# Mutations at a nanobody interface with a Loigolactobacillus DUF2187 protein

The nanobody covered a patch of strands, a helix and adjoining loops on a DUF2187 domain-containing protein from Loigolactobacillus, a surface where hydrophobic and charged side chains lay together. All structures and all gains or losses in binding were computed, and none was checked by experiment.

Target sequence: MAQSNHTAPEENEQSRRFTAGDQVQITKEQGIPDCIGTITKKYVNSALVKLEAGGKITPKIMEEINGRYVVSYRHLQKVQSEPENA

Starting nanobody: DVQLVESGGGLVQPGGSLRLSCAASESLTSSDAMAWYRQGPGEQRELVAVIFGSDITFYADSVKGRFTISRDNAKNMVYLLMSNLRPEDTAVYYCNRLDTTPWGQGTQVTVSS

Residues are numbered sequentially along each chain, not by an antibody scheme. Initially, binder framework residues Y37, L47 and F58 lay across a surface that included target Y43 and V70. In CDR2, F52 rested on target I65 and Y69, and I56 on target E64 and Y69. In CDR3, L98 touched target L48, R68 and V70, while D99 formed a salt bridge with target R68. Each round mutated the best design so far, called the parent.

## Round 1: A33E/S54G

A33E/S54G improved predicted binding. In CDR1, A33 had only grazed target R68, whereas the longer, negatively charged glutamate formed a salt bridge with it. In CDR2, G54 brushed target E64, where serine had made no stable contact. The new charge pair was a plausible cause, although neither mutation was tested alone. Both were carried forward.

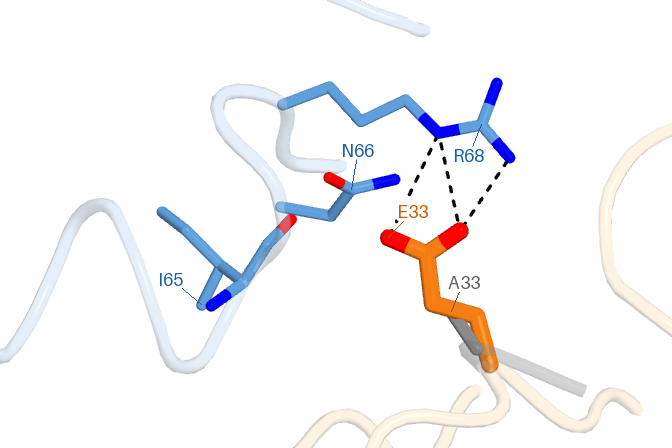
A33E near target I65, N66 and R68, with the old side chain gray, the new one orange and target residues blue. In every panel, a dashed line is a polar contact in that particular model; the text counts only contacts that most of the models share.

## Round 2: E33N/F52Y

E33N/F52Y left predicted binding essentially unchanged. N33 gave up the salt bridge to target R68, instead touching target I65 and hydrogen-bonding to its backbone. Y52 preserved the ring's packing against target I65 and Y69 and added a hydrogen bond to the target V70 backbone. Gains and losses, including several elsewhere in the interface, may have cancelled. The parent was retained.

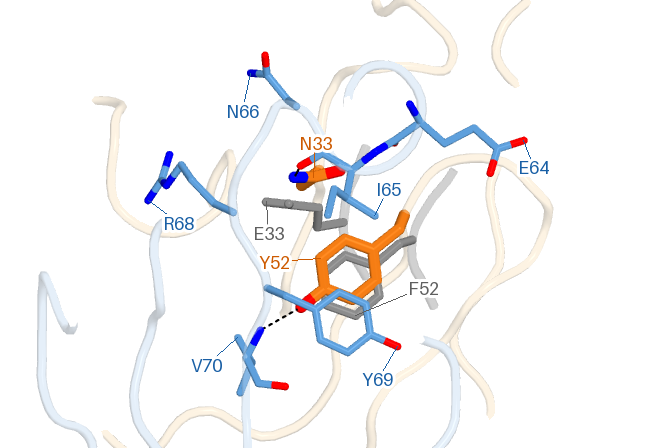
E33N/F52Y with target I65, R68, Y69 and V70.

## Round 3: G53Q/T100A

The G53Q/T100A variant was a poorer predicted binder and was dropped. G53 in CDR2 had shared a main-chain hydrogen bond with target E64, while T100 in CDR3 had no persistent contact. The variant could not be placed reliably on the target, so its contacts were unknown.

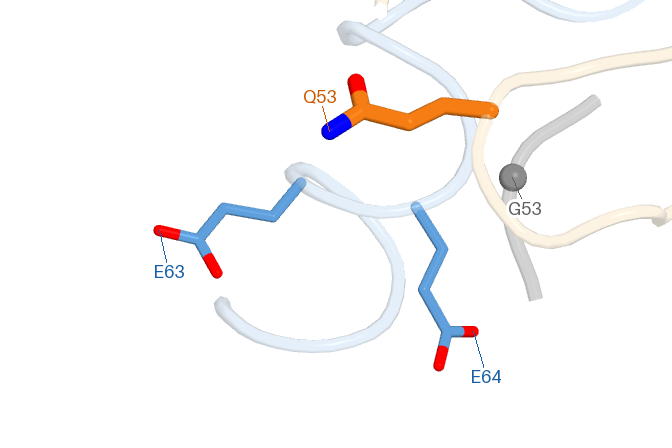
G53Q beside target E63 and E64.

## Round 4: F52M/F58E

F52M/F58E greatly reduced predicted binding. It removed two aromatic rings, one from target I65 and Y69 and the other from target S46, V70 and V71, and no dependable complex emerged. Lost packing and a charge on a largely nonpolar patch could both have contributed.

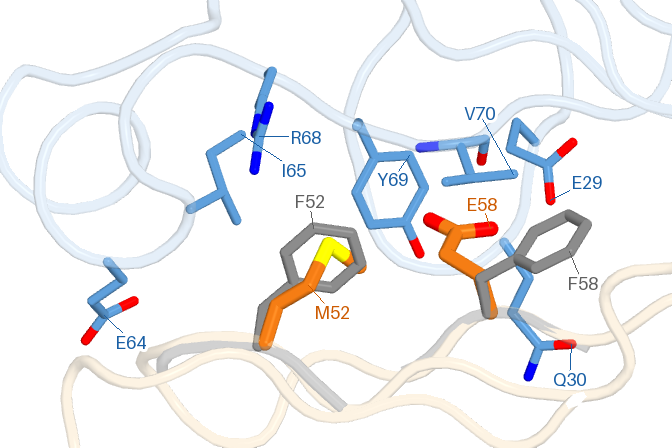
F52M/F58E overlaid on the parent's pose, near target I65, Y69 and V70.

## Round 5: G53Q

G53Q alone had a strongly negative predicted effect, leaving the binding mode uncertain. Glycine permits backbone shapes that other residues resist, so in this parent glutamine may have disturbed the loop's hydrogen bond to target E64.

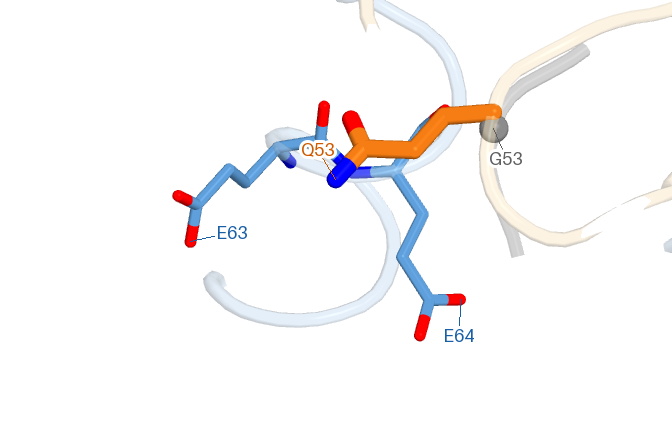
The single mutation G53Q with target E63 and E64.

## Round 6: I56V

Predicted binding was reduced by I56V. Valine still lay against target I65 and Y69, and binder E46 gained a hydrogen bond to target N45, so the contacts did not explain the decline. The shorter side chain may have filled the space less well.

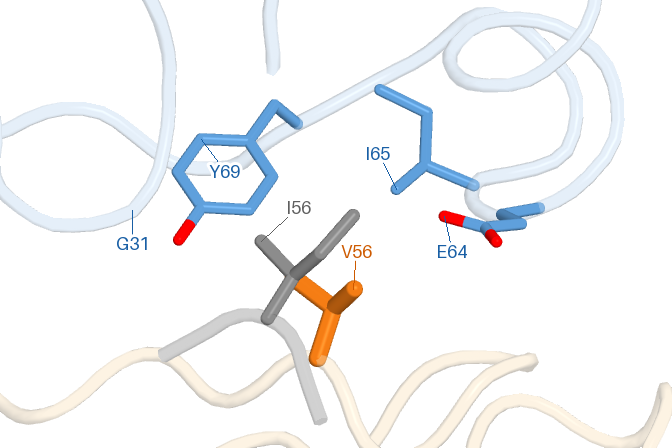
I56V among target G31, E64, I65 and Y69.

## Round 7: F52M

F52M made a much poorer predicted binder, with no trustworthy pose. This mutation was therefore damaging even without F58E. Methionine is hydrophobic, but its flexible chain probably could not replace a flat ring against target I65 and Y69.

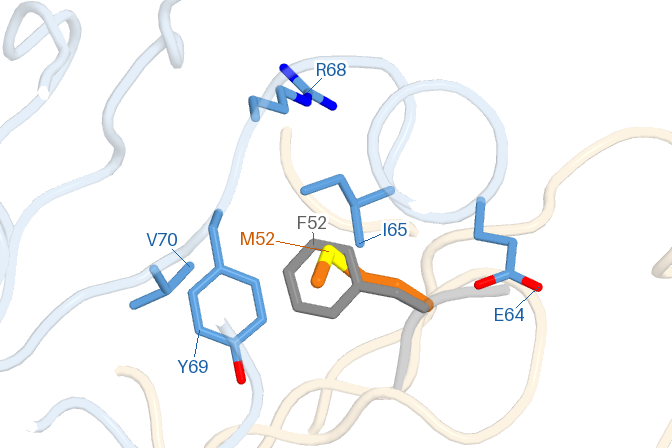
F52M superimposed on the parent's pose, beside target I65 and Y69.

## Round 8: F52K

With F52K, predicted binding was sharply reduced. No convincing complex was obtained, but lysine would presumably have brought a charge, costly to bury, to the spot where phenylalanine had covered target I65 and Y69.

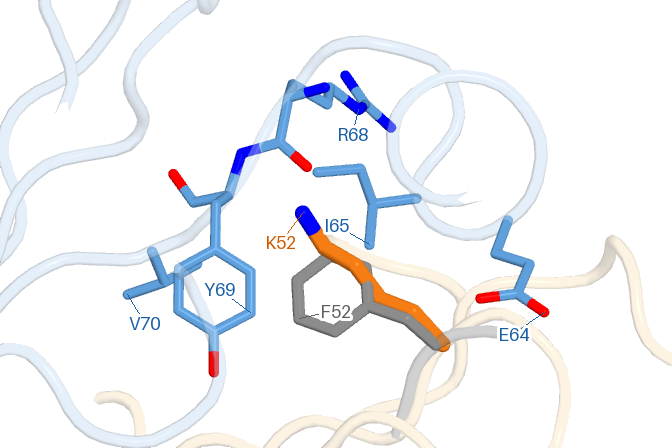
F52K laid onto the parent's pose, near target I65, R68 and Y69.

## Round 9: F52W

The predicted effect of F52W was strongly negative, and the variant's placement was unresolved. Aromatic character alone was thus insufficient: tryptophan's double ring may have been too large for the site at target I65 and Y69. The round 1 design remained the parent.

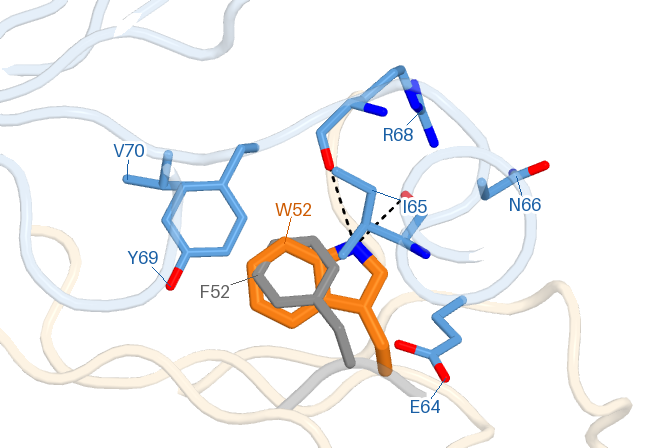
F52W with target I65, N66, Y69 and V70.

## Round 10: S31G/E33D/F52Y/G53Q

S31G/E33D/F52Y/G53Q produced a better predicted binder, which became the parent. In CDR1, the backbone of binder G31 hydrogen-bonded to target N66, whereas serine had lacked a stable partner. The shorter D33 kept the salt bridge to target R68 while also touching and hydrogen-bonding to N66. Y52 again added its bond to the target V70 backbone. Q53 exchanged glycine's main-chain bond to target E64 for packing against that residue and a hydrogen bond to the target E63 backbone.

No single mutation could be credited. Because G53Q alone had been harmful, its effect apparently depended on the accompanying mutations, which may have let the two loops settle differently.

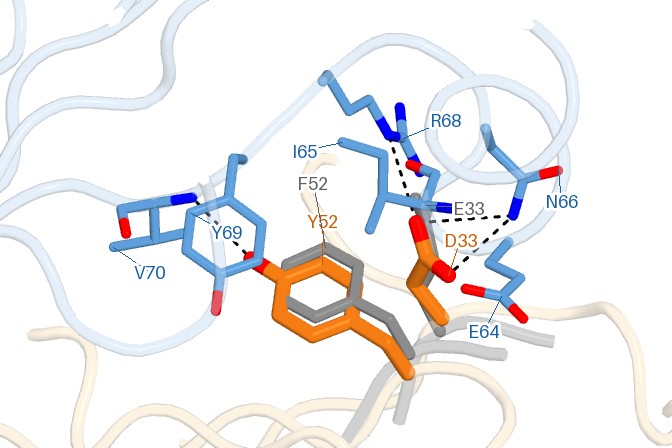
E33D and F52Y with target I65, N66, R68, Y69 and V70.

## Round 11: D55G

D55G had a positive predicted effect and was kept. Neither residue at this CDR2 position made lasting contact with the target, but the neighbors gained some: Q53 touched and hydrogen-bonded to target N66, and G54 formed a main-chain hydrogen bond with target E64. Glycine may have eased the turn of the loop, or helped by removing a negative charge near the acidic target helix.

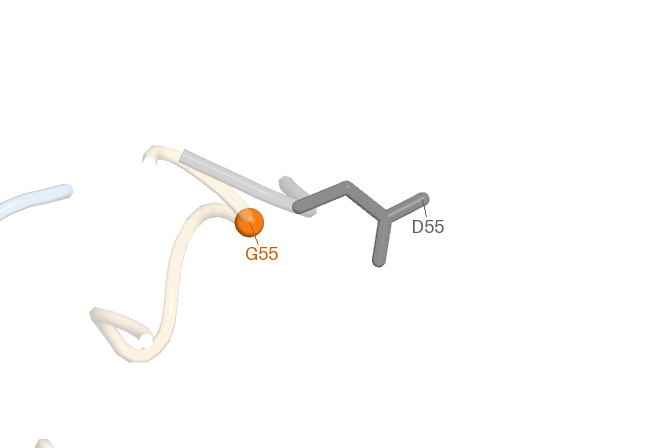
D55G, with no target residue close enough to be drawn.

## Round 12: T29F/I56R

Predicted binding improved with T29F/I56R, and both mutations were carried forward. Position 29 in CDR1 had no steady partner before or after. I56 had rested on target Y69, and arginine preserved that contact while reaching target I61, hydrogen-bonding to the backbone of target G31 and forming a salt bridge with target E64. Its aliphatic stem and charged tip suited this mixed surface, making it the likelier contributor, although it was not tested alone.

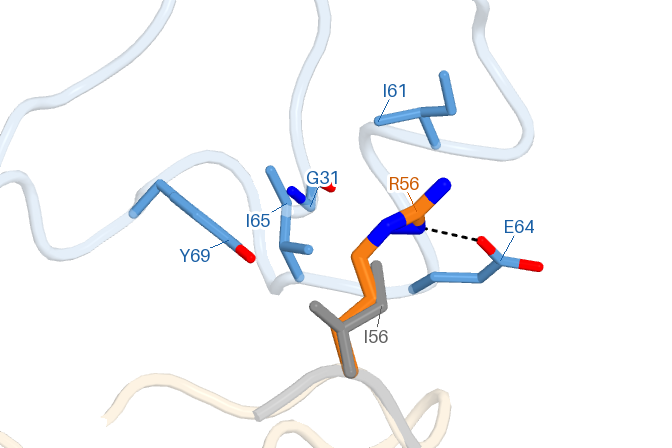
I56R among target G31, I61, E64 and Y69.

## Round 13: G54E/L98F

G54E/L98F gave a far poorer predicted binder. E54 lost glycine's main-chain bond to target E64 and set a negative charge against that acidic residue. F98 kept leucine's contacts with target L48 and V70 and reached target Y43, but binder Y37 lost its own packing there. Charge repulsion, crowding by the ring, or both may have been responsible.

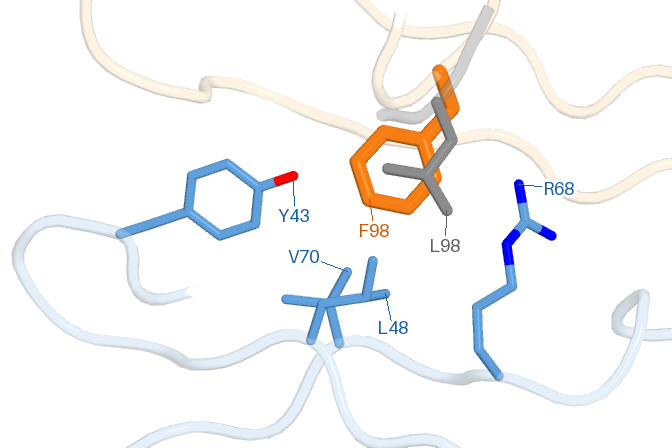
L98F with target Y43, L48, R68 and V70.

## Round 14: Y52L/R56Q

Y52L/R56Q markedly reduced predicted binding and yielded no reliable complex. Leucine lacked the ring that had covered target I65 and Y69 and the hydroxyl suited to the target V70 backbone. Neutral glutamine could not sustain the salt bridge to target E64. The two effects could not be separated.

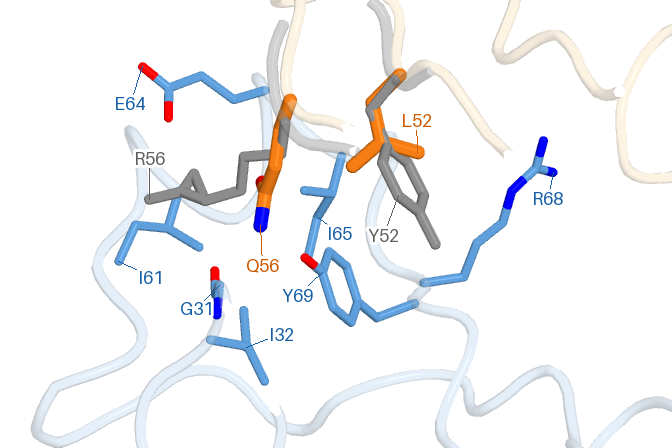
Y52L/R56Q overlaid on the parent's pose, near target I61, E64, I65 and Y69.

## Round 15: Q53G

The reversion Q53G had a negative predicted effect. Glycine merely skimmed target E64, losing glutamine's packing and its hydrogen bonds to target N66 and the E63 backbone. This isolated a benefit of Q53 in the current parent, the opposite of the preference in round 5.

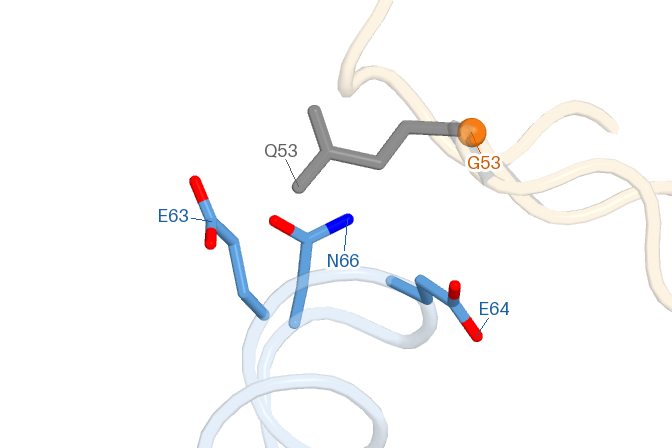
Q53G beside target E63, E64 and N66.

## Round 16: G54R/D99I

Predicted binding was greatly reduced by G54R/D99I. R54 leaned on target E64 but formed no salt bridge, and the main-chain bond disappeared. D99, which in this parent paired with target K41 and touched target L48, gave way to an isoleucine lying against target R68. Binder G31 and Q53 also lost hydrogen bonds. Both replacements of G54, though opposite in charge, lost the same backbone bond, suggesting a geometric need for glycine, but neither was tested alone.

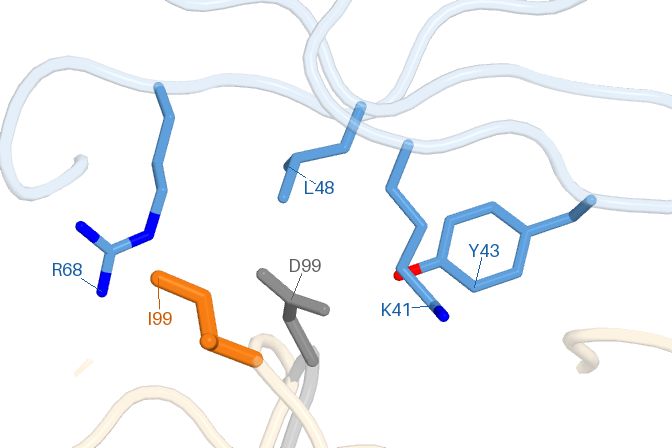
D99I with target K41, Y43, L48 and R68.

## Round 17: G31N/D33I/L98M/D99Y

The G31N/D33I/L98M/D99Y variant was a much poorer predicted binder and could not be positioned with confidence. It removed the aspartates paired with target R68 and K41, and altered the glycine bonded to target N66 and the leucine on target L48 and V70. Losing both salt bridges was a plausible but unproven cause.

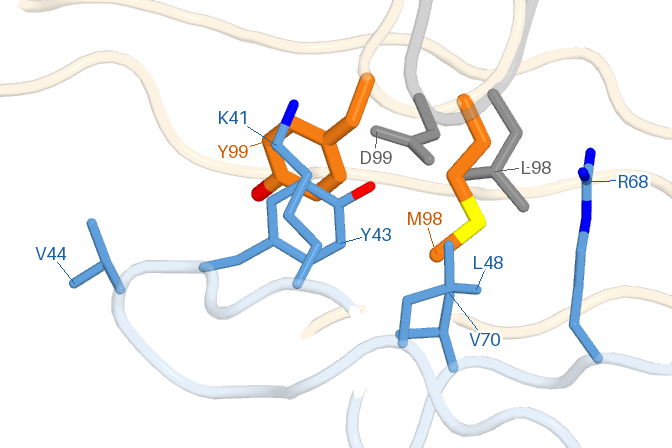
L98M and D99Y laid onto the parent's pose, near target K41, L48, R68 and V70.

## The combined mutations and the target's preferences

The best design came from round 12 and carried T29F/S31G/A33D/F52Y/G53Q/S54G/D55G/I56R. It was a far better predicted binder than the starting nanobody, with a confidently modelled interface.

Final sequence: DVQLVESGGGLVQPGGSLRLSCAASESLFSGDDMAWYRQGPGEQRELVAVIYQGGRTFYADSVKGRFTISRDNAKNMVYLLMSNLRPEDTAVYYCNRLDTTPWGQGTQVTVSS

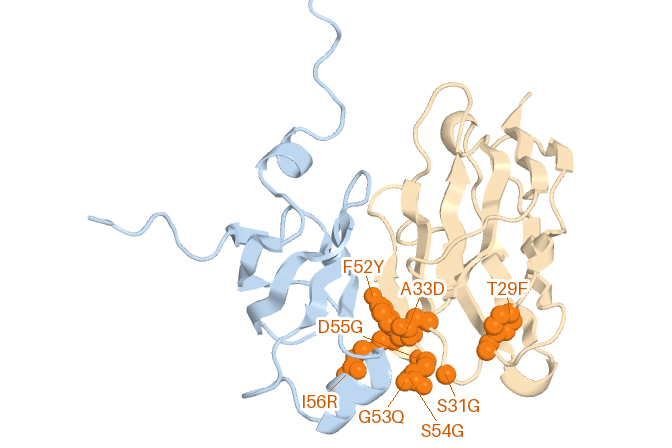
The final complex, with the target pale blue, the binder pale orange and side chains that differ from the start as orange spheres.

The predictions favored phenylalanine or tyrosine at binder position 52, against target I65 and Y69, with tyrosine also bonding to the target backbone. Binder Y37, L47, F58 and L98 covered the neighboring hydrophobic surface. Complementary charges surrounded this core: binder D33, R56 and D99, along with the untested D61, paired with target R68, E64, K41 and R74, respectively. The favored loops had glycine at binder positions 31, 54 and 55, with glutamine at 53 helping only in the remodelled setting.

The predictions argued against methionine, lysine or tryptophan at binder position 52 and valine at 56. With less certainty, because the mutations came in combination, they also disfavored charged residues at 54, glutamate at 58, a ring at 98 and hydrophobic replacements for the aspartates at 33 and 99.